# Reading a nanobody interface on an aminoglycoside phosphotransferase

The starting design is a 120-residue nanobody (VHH), modelled against a Flavobacteriales bacterium protein annotated as an aminoglycoside phosphotransferase. Every structure and every effect on binding described here is calculated, with nothing measured at the bench.

Target sequence: MNKPQTLRSLIDAWFRKQGFRQLRFKGPTERITTHHMDHTLVYKLHNRPDHDTFYKEATGGSLIVFEVSTQDGAVRYDGYCPLLLFGIWERKLSFKADAGKLAPYRKEGFEMEQQFLALLERHSSGQT

Starting nanobody: QVKLQQSGGGLVQPGGSLRLSCAASESLGLNKVMGWYRQAPGNQRELVATINSIGFTKYADSVKGRFTISRDNAKNTVYLQMNNLEPGDTAVYYCNLKKYKPDGDSENYWGQGTQVTVSS

Predicted complex (target, then binder):
Amino acid sequence: MNKPQTLRSLIDAWFRKQGFRQLRFKGPTERITTHHMDHTLVYKLHNRPDHDTFYKEATGGSLIVFEVSTQDGAVRYDGYCPLLLFGIWERKLSFKADAGKLAPYRKEGFEMEQQFLALLERHSSGQT
Amino acid sequence: QVKLQQSGGGLVQPGGSLRLSCAASESLGLNKVMGWYRQAPGNQRELVATINSIGFTKYADSVKGRFTISRDNAKNTVYLQMNNLEPGDTAVYYCNLKKYKPDGDSENYWGQGTQVTVSS
């Protein structure tokens, strides 16, 4: 039971605990479908080399996405909400708060990012 | 802004040992890697060793078995124990902290450098 933890295994466990799914890519892109108010929403995510992609449905059928790499010996990530404008169109909306208010799904992403940052900024609990 | 304060270094004979220290002004989280680089005159800075927040290490082939990187989490300090030193180890040694930012960019912080000289 006392397998050494890796950065990747820590990240996988954390995202699973938060209700995220890991997207498996069969090619350069994959599609995720959600539903909101009788509409089918389709998001296209790109397979990013050296990254694992985690996603979760948010308010309004939007997605919270984290692309995470542990290859450099530390956790590096990019968090965003994909945006779809009347068809298949790809855009990243950063979780960062701006000078104004956040839409509900961006607020959900921002709050999840703050929890993730808290995980990342903890001291290592192990001895060297 | 992260500050890195190095100590150690100096002149030693071949076969000797030195220990370098690097104290960081902030804790070392999962989004950070610390390490040591070195630069001899006329050369590019090269990786010597790294350690991450969960204790995993990497070493340049040229120092494996002779150098050991370690951390003291309570002191936010990283050490490089250098044994069986050779003239080819002569260089300025730099402590590094690489910190990944929320958008995937990174920042590198460097210590002031310390001279290690191995000569008879």
């Amino acid at each position: 039971m006392n397998k050494p933890q890796t950065l990747r295994s820590l990240i996988d466990a954390w995202f699973r605990k938060q209700g995220f799914r890991q997207l498996r890519f069969k090619g350069p892109t994959e599609r995720i479908t959600t539903h909101h108010m009788d509409h089918t929403l389709v998001y296209k995510l790109h397979n990013r080399p050296d990254h694992d992609t985690f996603y979760k449905e948010a308010t309004g059928g939007s997605l919270i996405v984290f692309e995470v790499s542990t290859q450099d010996g530390a956790v590096r990530y990019d968090g965003y909400c994909p945006l779809l404008l009347f068809g298949i169109w790809e855009r990243k909306l950063s979780f960062k708060a701006d000078a104004g208010k956040l839409a509900p799904y961006r607020k959900e992403g921002f709050e999840m990012e703050q929890q993730f940052l808290a995980l990342l900024e903890r001291h290592s609990s192990g001895q060297t | 802004q992260v500050k890195l304060q190095q100590s150690g270094g100096g002149l030693v004979q071949p076969g000797g040992s030195l220990r370098l220290s690097c104290a960081a002004s902030e804790s070392l989280g999962l989004n950070k890697v610390m390490g040591w680089y070195r630069q001899a005159p006329g050369n590019q800075r090269e990786l010597v060793a790294t350690i991450n927040s969960i204790g995993f290490t990497k070493y340049a082939d040229s120092v494996k078995g002779r150098f050991t990187i370690s951390r003291d989490n309570a002191k936010n300090t990283v050490y490089l124990q250098m044994n069986n030193l050779e003239p080819g180890d002569t260089a300025v040694y730099y402590c590094n902290l690489k910190k990944y930012k929320p958008d995937g960019d990174s920042e590198n912080y460097w210590g002031q450098g310390t001279q290690v000289t191995v000569s008879s």

Residues are numbered sequentially along each chain, not by an antibody scheme. All three of the nanobody's binding loops meet the target. In CDR1, Leu30 rests against the target's helical Leu119 and Leu120 and makes backbone hydrogen bonds with Val75 and Leu120. In CDR2, Ile54 lies against the target's Thr6 and Leu7, Phe56 touches Thr6, and Asn52 hydrogen-bonds to the backbone of target Gly73.

CDR3 follows a target loop into a strand. Its Tyr100 hydrogen-bonds to Asp72, its Gly104 pairs with the backbone of Tyr77, and its Pro102 sits against Leu117 on the neighbouring helix. Each trial mutates the working design, meaning the best design so far, and is compared with it.

## 1. Leu28Ile

Replacing Leu28 in CDR1 with isoleucine makes predicted binding much weaker. The leucine only grazes the target's Arg122, His123 and Ser124, yet the variant has no reliable placement on the target. Such light contacts do not explain the loss. Isoleucine branches closer to the backbone and may disturb the loop's shape. The starting design remains the working design.

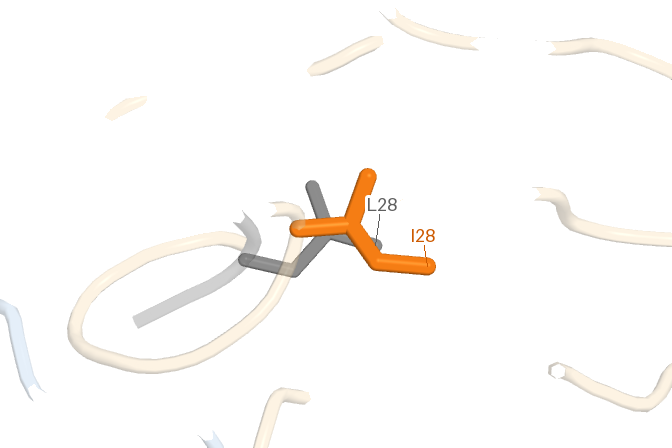
Leu28Ile overlaid on the earlier pose, with the old side chain gray and the new one orange; target residues, blue in the close-ups, are too distant to appear here. Only one of the repeated predictions is pictured each time, with dashes for its possible hydrogen bonds; the text counts only contacts that most of the models share.

## 2. Pro102Leu

With leucine in place of Pro102 in CDR3, predicted binding is far weaker. Proline's compact ring sits against the target's Leu117, and another hydrophobic residue might seem a natural partner. The variant yields no trustworthy pose, however, perhaps because leucine reaches too far or lacks proline's restraint on the backbone. Proline stays.

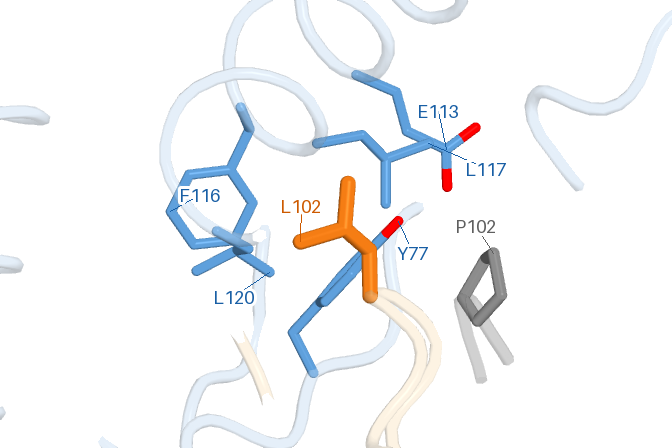
Pro102Leu overlaid on the earlier pose, near target Tyr77, Glu113, Phe116, Leu117 and Leu120.

## 3. Pro102Phe

Phenylalanine at the same position also gives much weaker predicted binding. An aromatic ring replaces the small residue that touches target Leu117, and the complex can no longer be modelled with confidence. Two larger hydrophobic residues now fare poorly here, which suggests limited room. The mutation is dropped.

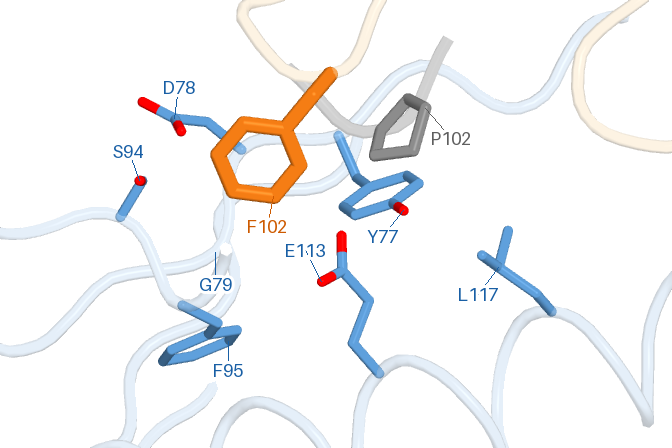
Pro102Phe among target residues including Tyr77, Asp78, Phe95, Glu113 and Leu117.

## 4. Gly104Leu

Predicted binding is about the same when Gly104 in CDR3 becomes leucine. The backbone hydrogen bond to target Tyr77 survives, and the new side chain lies against the target's Arg48, Arg76, Tyr77 and Asp78. Three of these are charged, so leucine may find little hydrophobic surface worth burying. More contact need not bring a gain, and the working design keeps glycine.

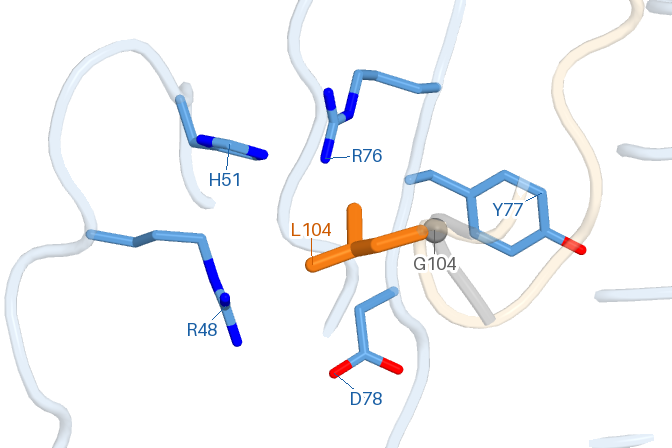
Gly104Leu beside target Arg48, His51, Arg76, Tyr77 and Asp78.

## 5. Leu30Trp

Putting tryptophan at position 30 in CDR1 leaves predicted binding far weaker. Leu30 has two roles, fitting against the target's Leu119 and Leu120 while its backbone bonds to Val75 and Leu120. No dependable pose emerges for the variant. A plausible reading is that the broad indole ring cannot fit while the backbone stays within bonding distance. Leucine is retained.

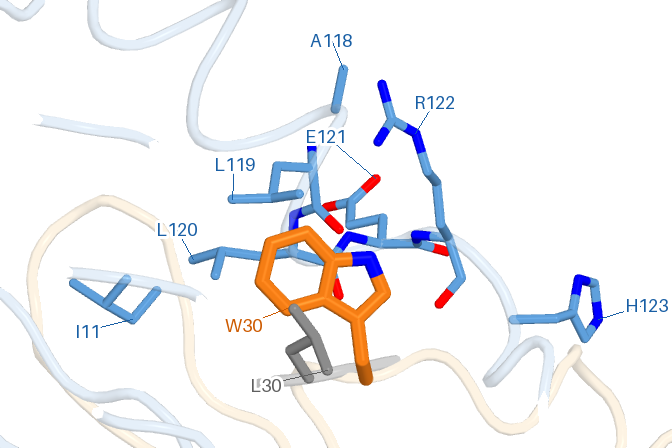
Leu30Trp overlaid on the earlier pose, with target Ile11 and the stretch from Ala118 to His123.

## 6. Tyr100Trp

Exchanging Tyr100 in CDR3 for tryptophan gives weaker predicted binding. Tyrosine hydrogen-bonds to the target's Asp72 and lies against Asp72, Ala74 and Arg76. Tryptophan can also donate a hydrogen bond, but from a bulkier ring with different geometry, which may suit this spot less well. Its pose is too uncertain to tell, and the working design is unchanged.

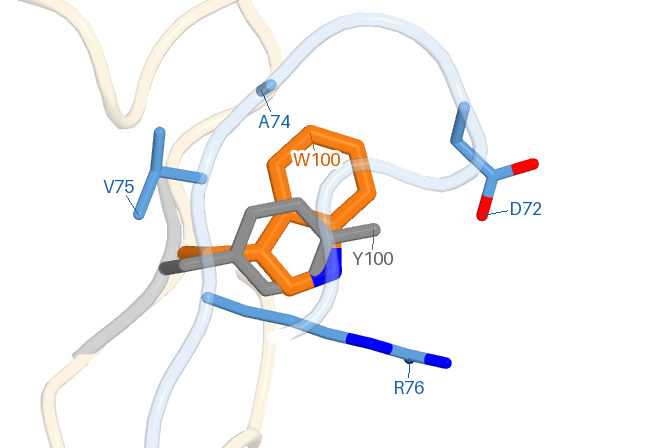
Tyr100Trp next to target Asp72, Ala74, Val75 and Arg76.

## 7. Gly29Thr

Predicted binding becomes stronger when threonine replaces Gly29 in CDR1. Glycine only brushes the target's Leu120, Glu121 and Arg122, whereas threonine settles against Glu121. A small polar side chain is a reasonable neighbour for a glutamate, and it may also steady the loop beside the nanobody's Leu30. Thr29 joins the working design.

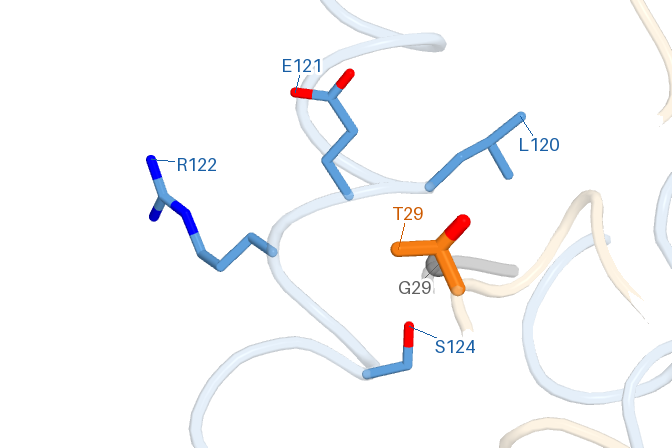
Gly29Thr near target Leu120, Glu121, Arg122 and Ser124.

## 8. Pro102Asp

Aspartate at position 102 in CDR3 results in much weaker predicted binding. In the current working design, proline touches the target's Tyr77 as well as Leu117, while the variant has no credible pose. Aspartate is fairly small, so bulk seems an insufficient explanation. Its charge may be costly against this largely nonpolar patch, with target Glu113 also nearby. Proline is kept.

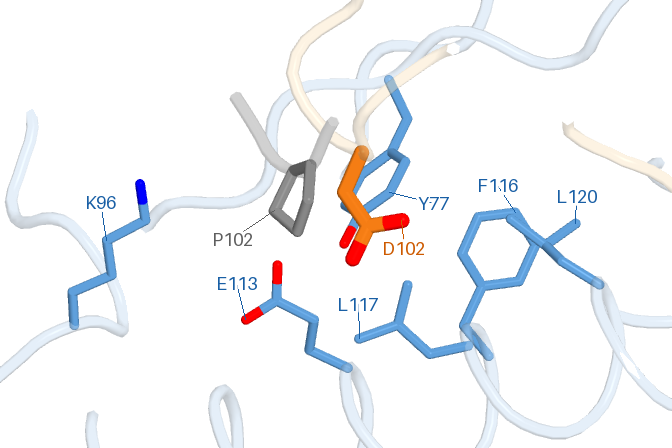
Pro102Asp overlaid on the earlier pose, among target residues including Tyr77, Lys96, Glu113 and Leu117.

## 9. Phe56Glu

Changing Phe56 in CDR2 to glutamate makes predicted binding stronger. Phenylalanine lies against the target's Pro4 and Thr6. Glutamate contacts Thr6 and Leu7 instead, and adds a hydrogen bond to the Leu7 backbone.

Leu7 sits where a helix begins. Backbone NH groups in a first helical turn lack partners within the helix and often welcome a carboxylate, which may explain the gain. Elsewhere, the nanobody's Tyr100 stops packing against target Asp72 but keeps its hydrogen bond. Glu56 is carried forward with Thr29.

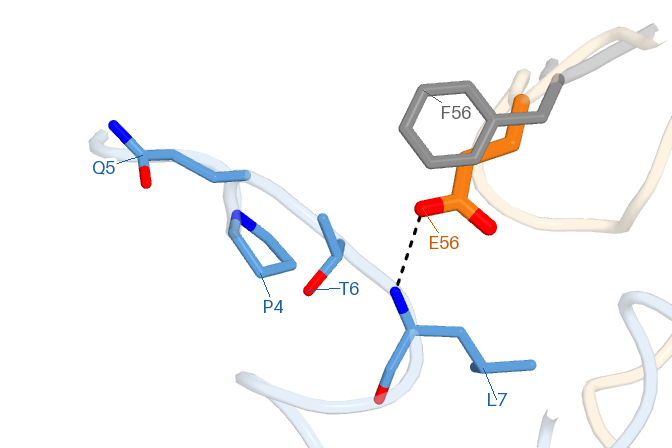
Phe56Glu beside target Pro4, Gln5, Thr6 and Leu7.

## 10. Tyr100His

Histidine in place of Tyr100 in CDR3 yields stronger predicted binding. Both residues hydrogen-bond to the target's Asp72 and rest against Ala74, Val75 and Arg76, so the contacts alone do not explain the difference. Taken with the tryptophan result, it suggests that a smaller ring fits this site more comfortably. The working design now carries Thr29, Glu56 and His100.

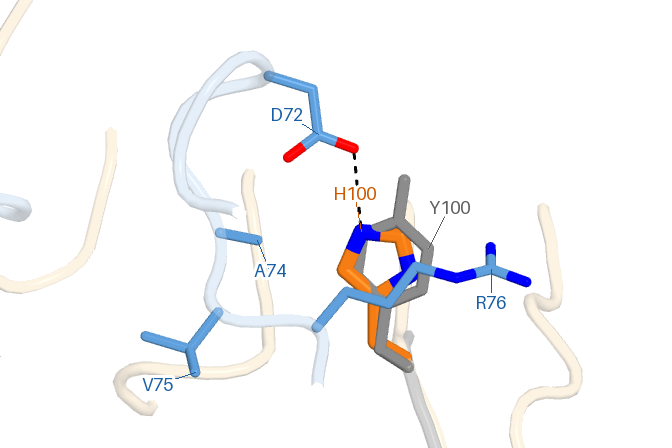
Tyr100His with target Asp72, Ala74, Val75 and Arg76.

## 11. Glu56Phe

Returning position 56 in CDR2 to phenylalanine makes predicted binding far weaker. The side chain can no longer hydrogen-bond to the backbone of target Leu7, and the variant cannot be placed with confidence. This supports the value of glutamate here. Phe56 does allow a pose in the earlier designs with Tyr100, so the cost of a residue may depend on the rest of the interface. Glu56 stays.

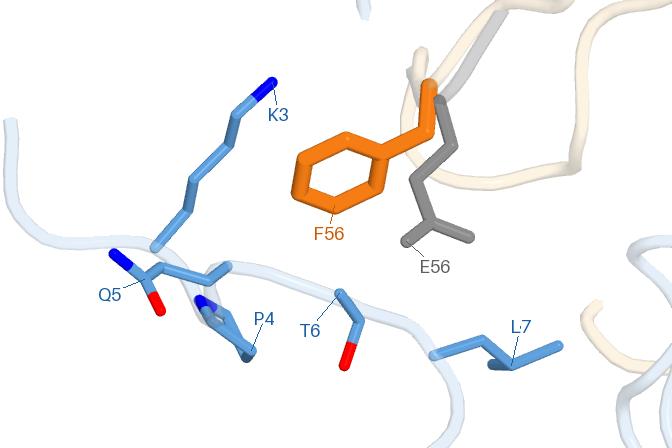
Glu56Phe overlaid on the earlier pose, alongside the target stretch from Lys3 to Leu7.

## 12. Pro102Ser

Serine at position 102 in CDR3 leaves predicted binding essentially unchanged. Like proline, it sits against the target's Leu117. Proline's rigid ring therefore seems dispensable, at least in this design. The simplest inference from all four substitutions is that the site takes a small, uncharged residue. With no clear gain, the working design keeps proline.

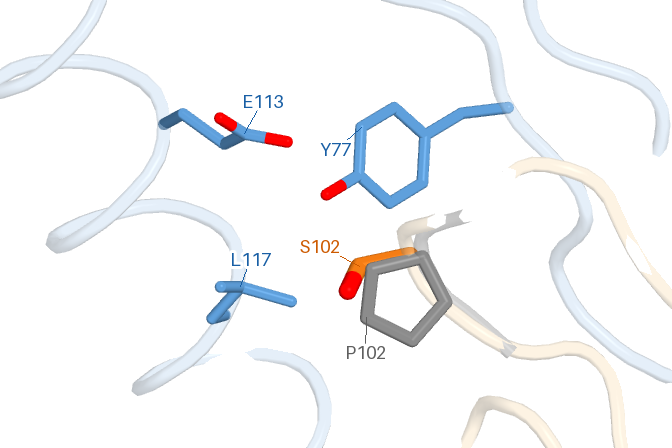
Pro102Ser near target Tyr77, Glu113 and Leu117.

## 13. Ile54Tyr

Predicted binding is much weaker with tyrosine replacing Ile54 in CDR2. Isoleucine nestles against the target's Thr6 and Leu7, the same residues that the nanobody's Glu56 touches. The variant gives no reliable pose, possibly because a long aromatic side chain crowds this corner. Isoleucine remains.

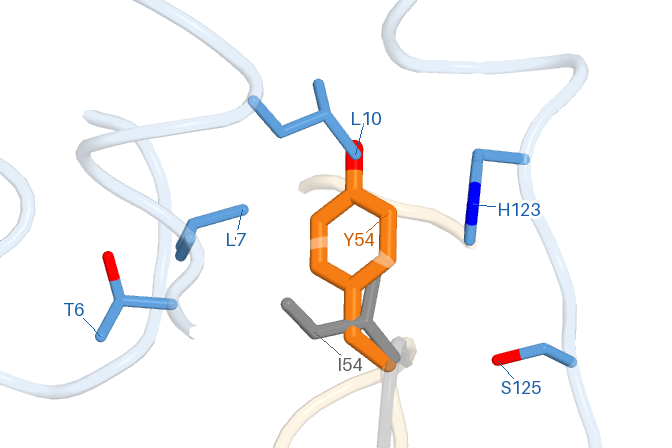
Ile54Tyr overlaid on the earlier pose, with target Thr6, Leu7, Leu10, His123 and Ser125.

## 14. Leu30Gly

Cutting Leu30 in CDR1 back to glycine leaves predicted binding far weaker. Glycine could in principle keep the backbone bonds to target Val75 and Leu120, but it has no side chain to set against Leu119 and Leu120, and the pose becomes uncertain. Since tryptophan also fares badly, the site appears to need a hydrophobic side chain of moderate size. Leu30 is kept.

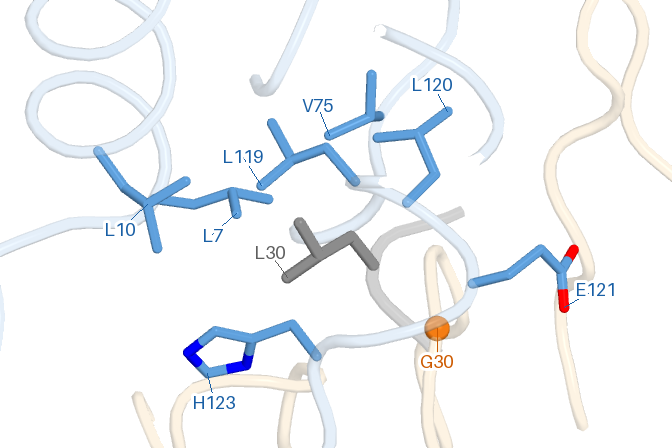
Leu30Gly overlaid on the earlier pose, among target residues including Leu7, Leu10, Val75, Leu119 and Leu120.

## 15. Thr29Tyr

Swapping Thr29 in CDR1 for tyrosine gives much weaker predicted binding. Threonine fits against the target's Glu121, whereas the tyrosine variant has no convincing pose. With threonine outperforming both glycine and tyrosine, there seems to be room for a small side chain but not a large ring. Threonine stays.

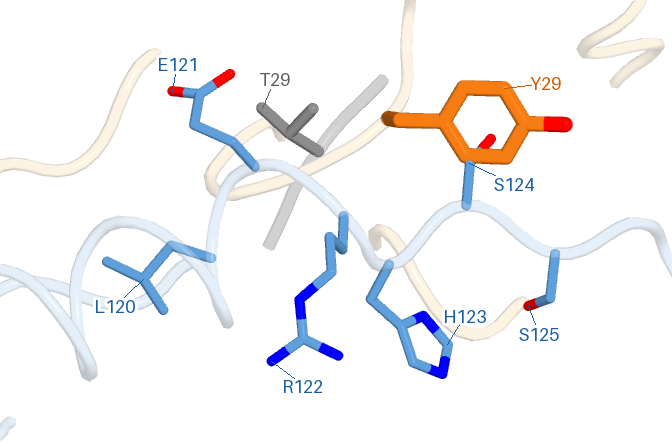
Thr29Tyr overlaid on the earlier pose, beside the target stretch from Leu120 to Ser125.

## The final design and what the target wants

The best design is the one from trial 10, combining Gly29Thr, Phe56Glu and Tyr100His. Its predicted binding is far stronger than that of the start, and its interface is modelled with confidence.

Final nanobody: QVKLQQSGGGLVQPGGSLRLSCAASESLTLNKVMGWYRQAPGNQRELVATINSIGETKYADSVKGRFTISRDNAKNTVYLQMNNLEPGDTAVYYCNLKKHKPDGDSENYWGQGTQVTVSS

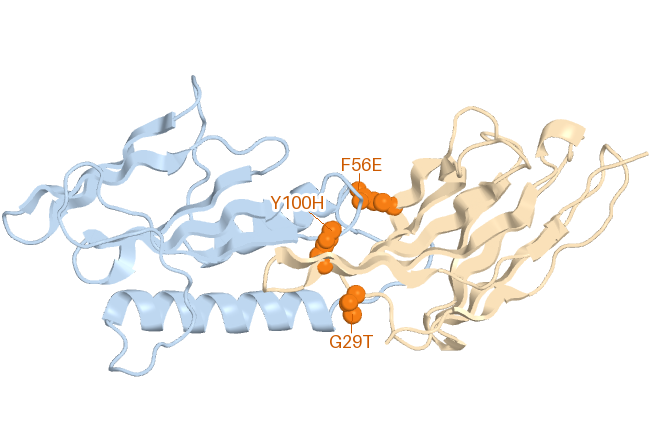
The final complex, with the target pale blue, the nanobody pale orange and the side chains that differ from the start as orange spheres.

The predictions favor close fit in all three loops. In CDR1, that means leucine at 30 against the target's Leu119 and Leu120, with backbone bonds to Val75 and Leu120, and a small threonine at 29 against Glu121. In CDR2, they favor isoleucine at 54 against target Thr6 and Leu7, with glutamate at 56 bonding to the Leu7 backbone.

In CDR3, they favor a compact hydrogen-bonding ring, histidine, at 100 facing target Asp72, and a small uncharged residue at 102 against Leu117. Position 104 tolerates leucine without benefit. The final model also has a salt bridge from nanobody Lys98 to target Asp72 and a hydrogen bond from nanobody Asn52 to the Gly73 backbone, though no trial tests either position.

The models argue against added bulk at nanobody positions 29, 30, 54, 100 and 102. They also disfavor aspartate at 102, glycine at 30, a return to phenylalanine at 56, and even the conservative change from leucine to isoleucine at 28.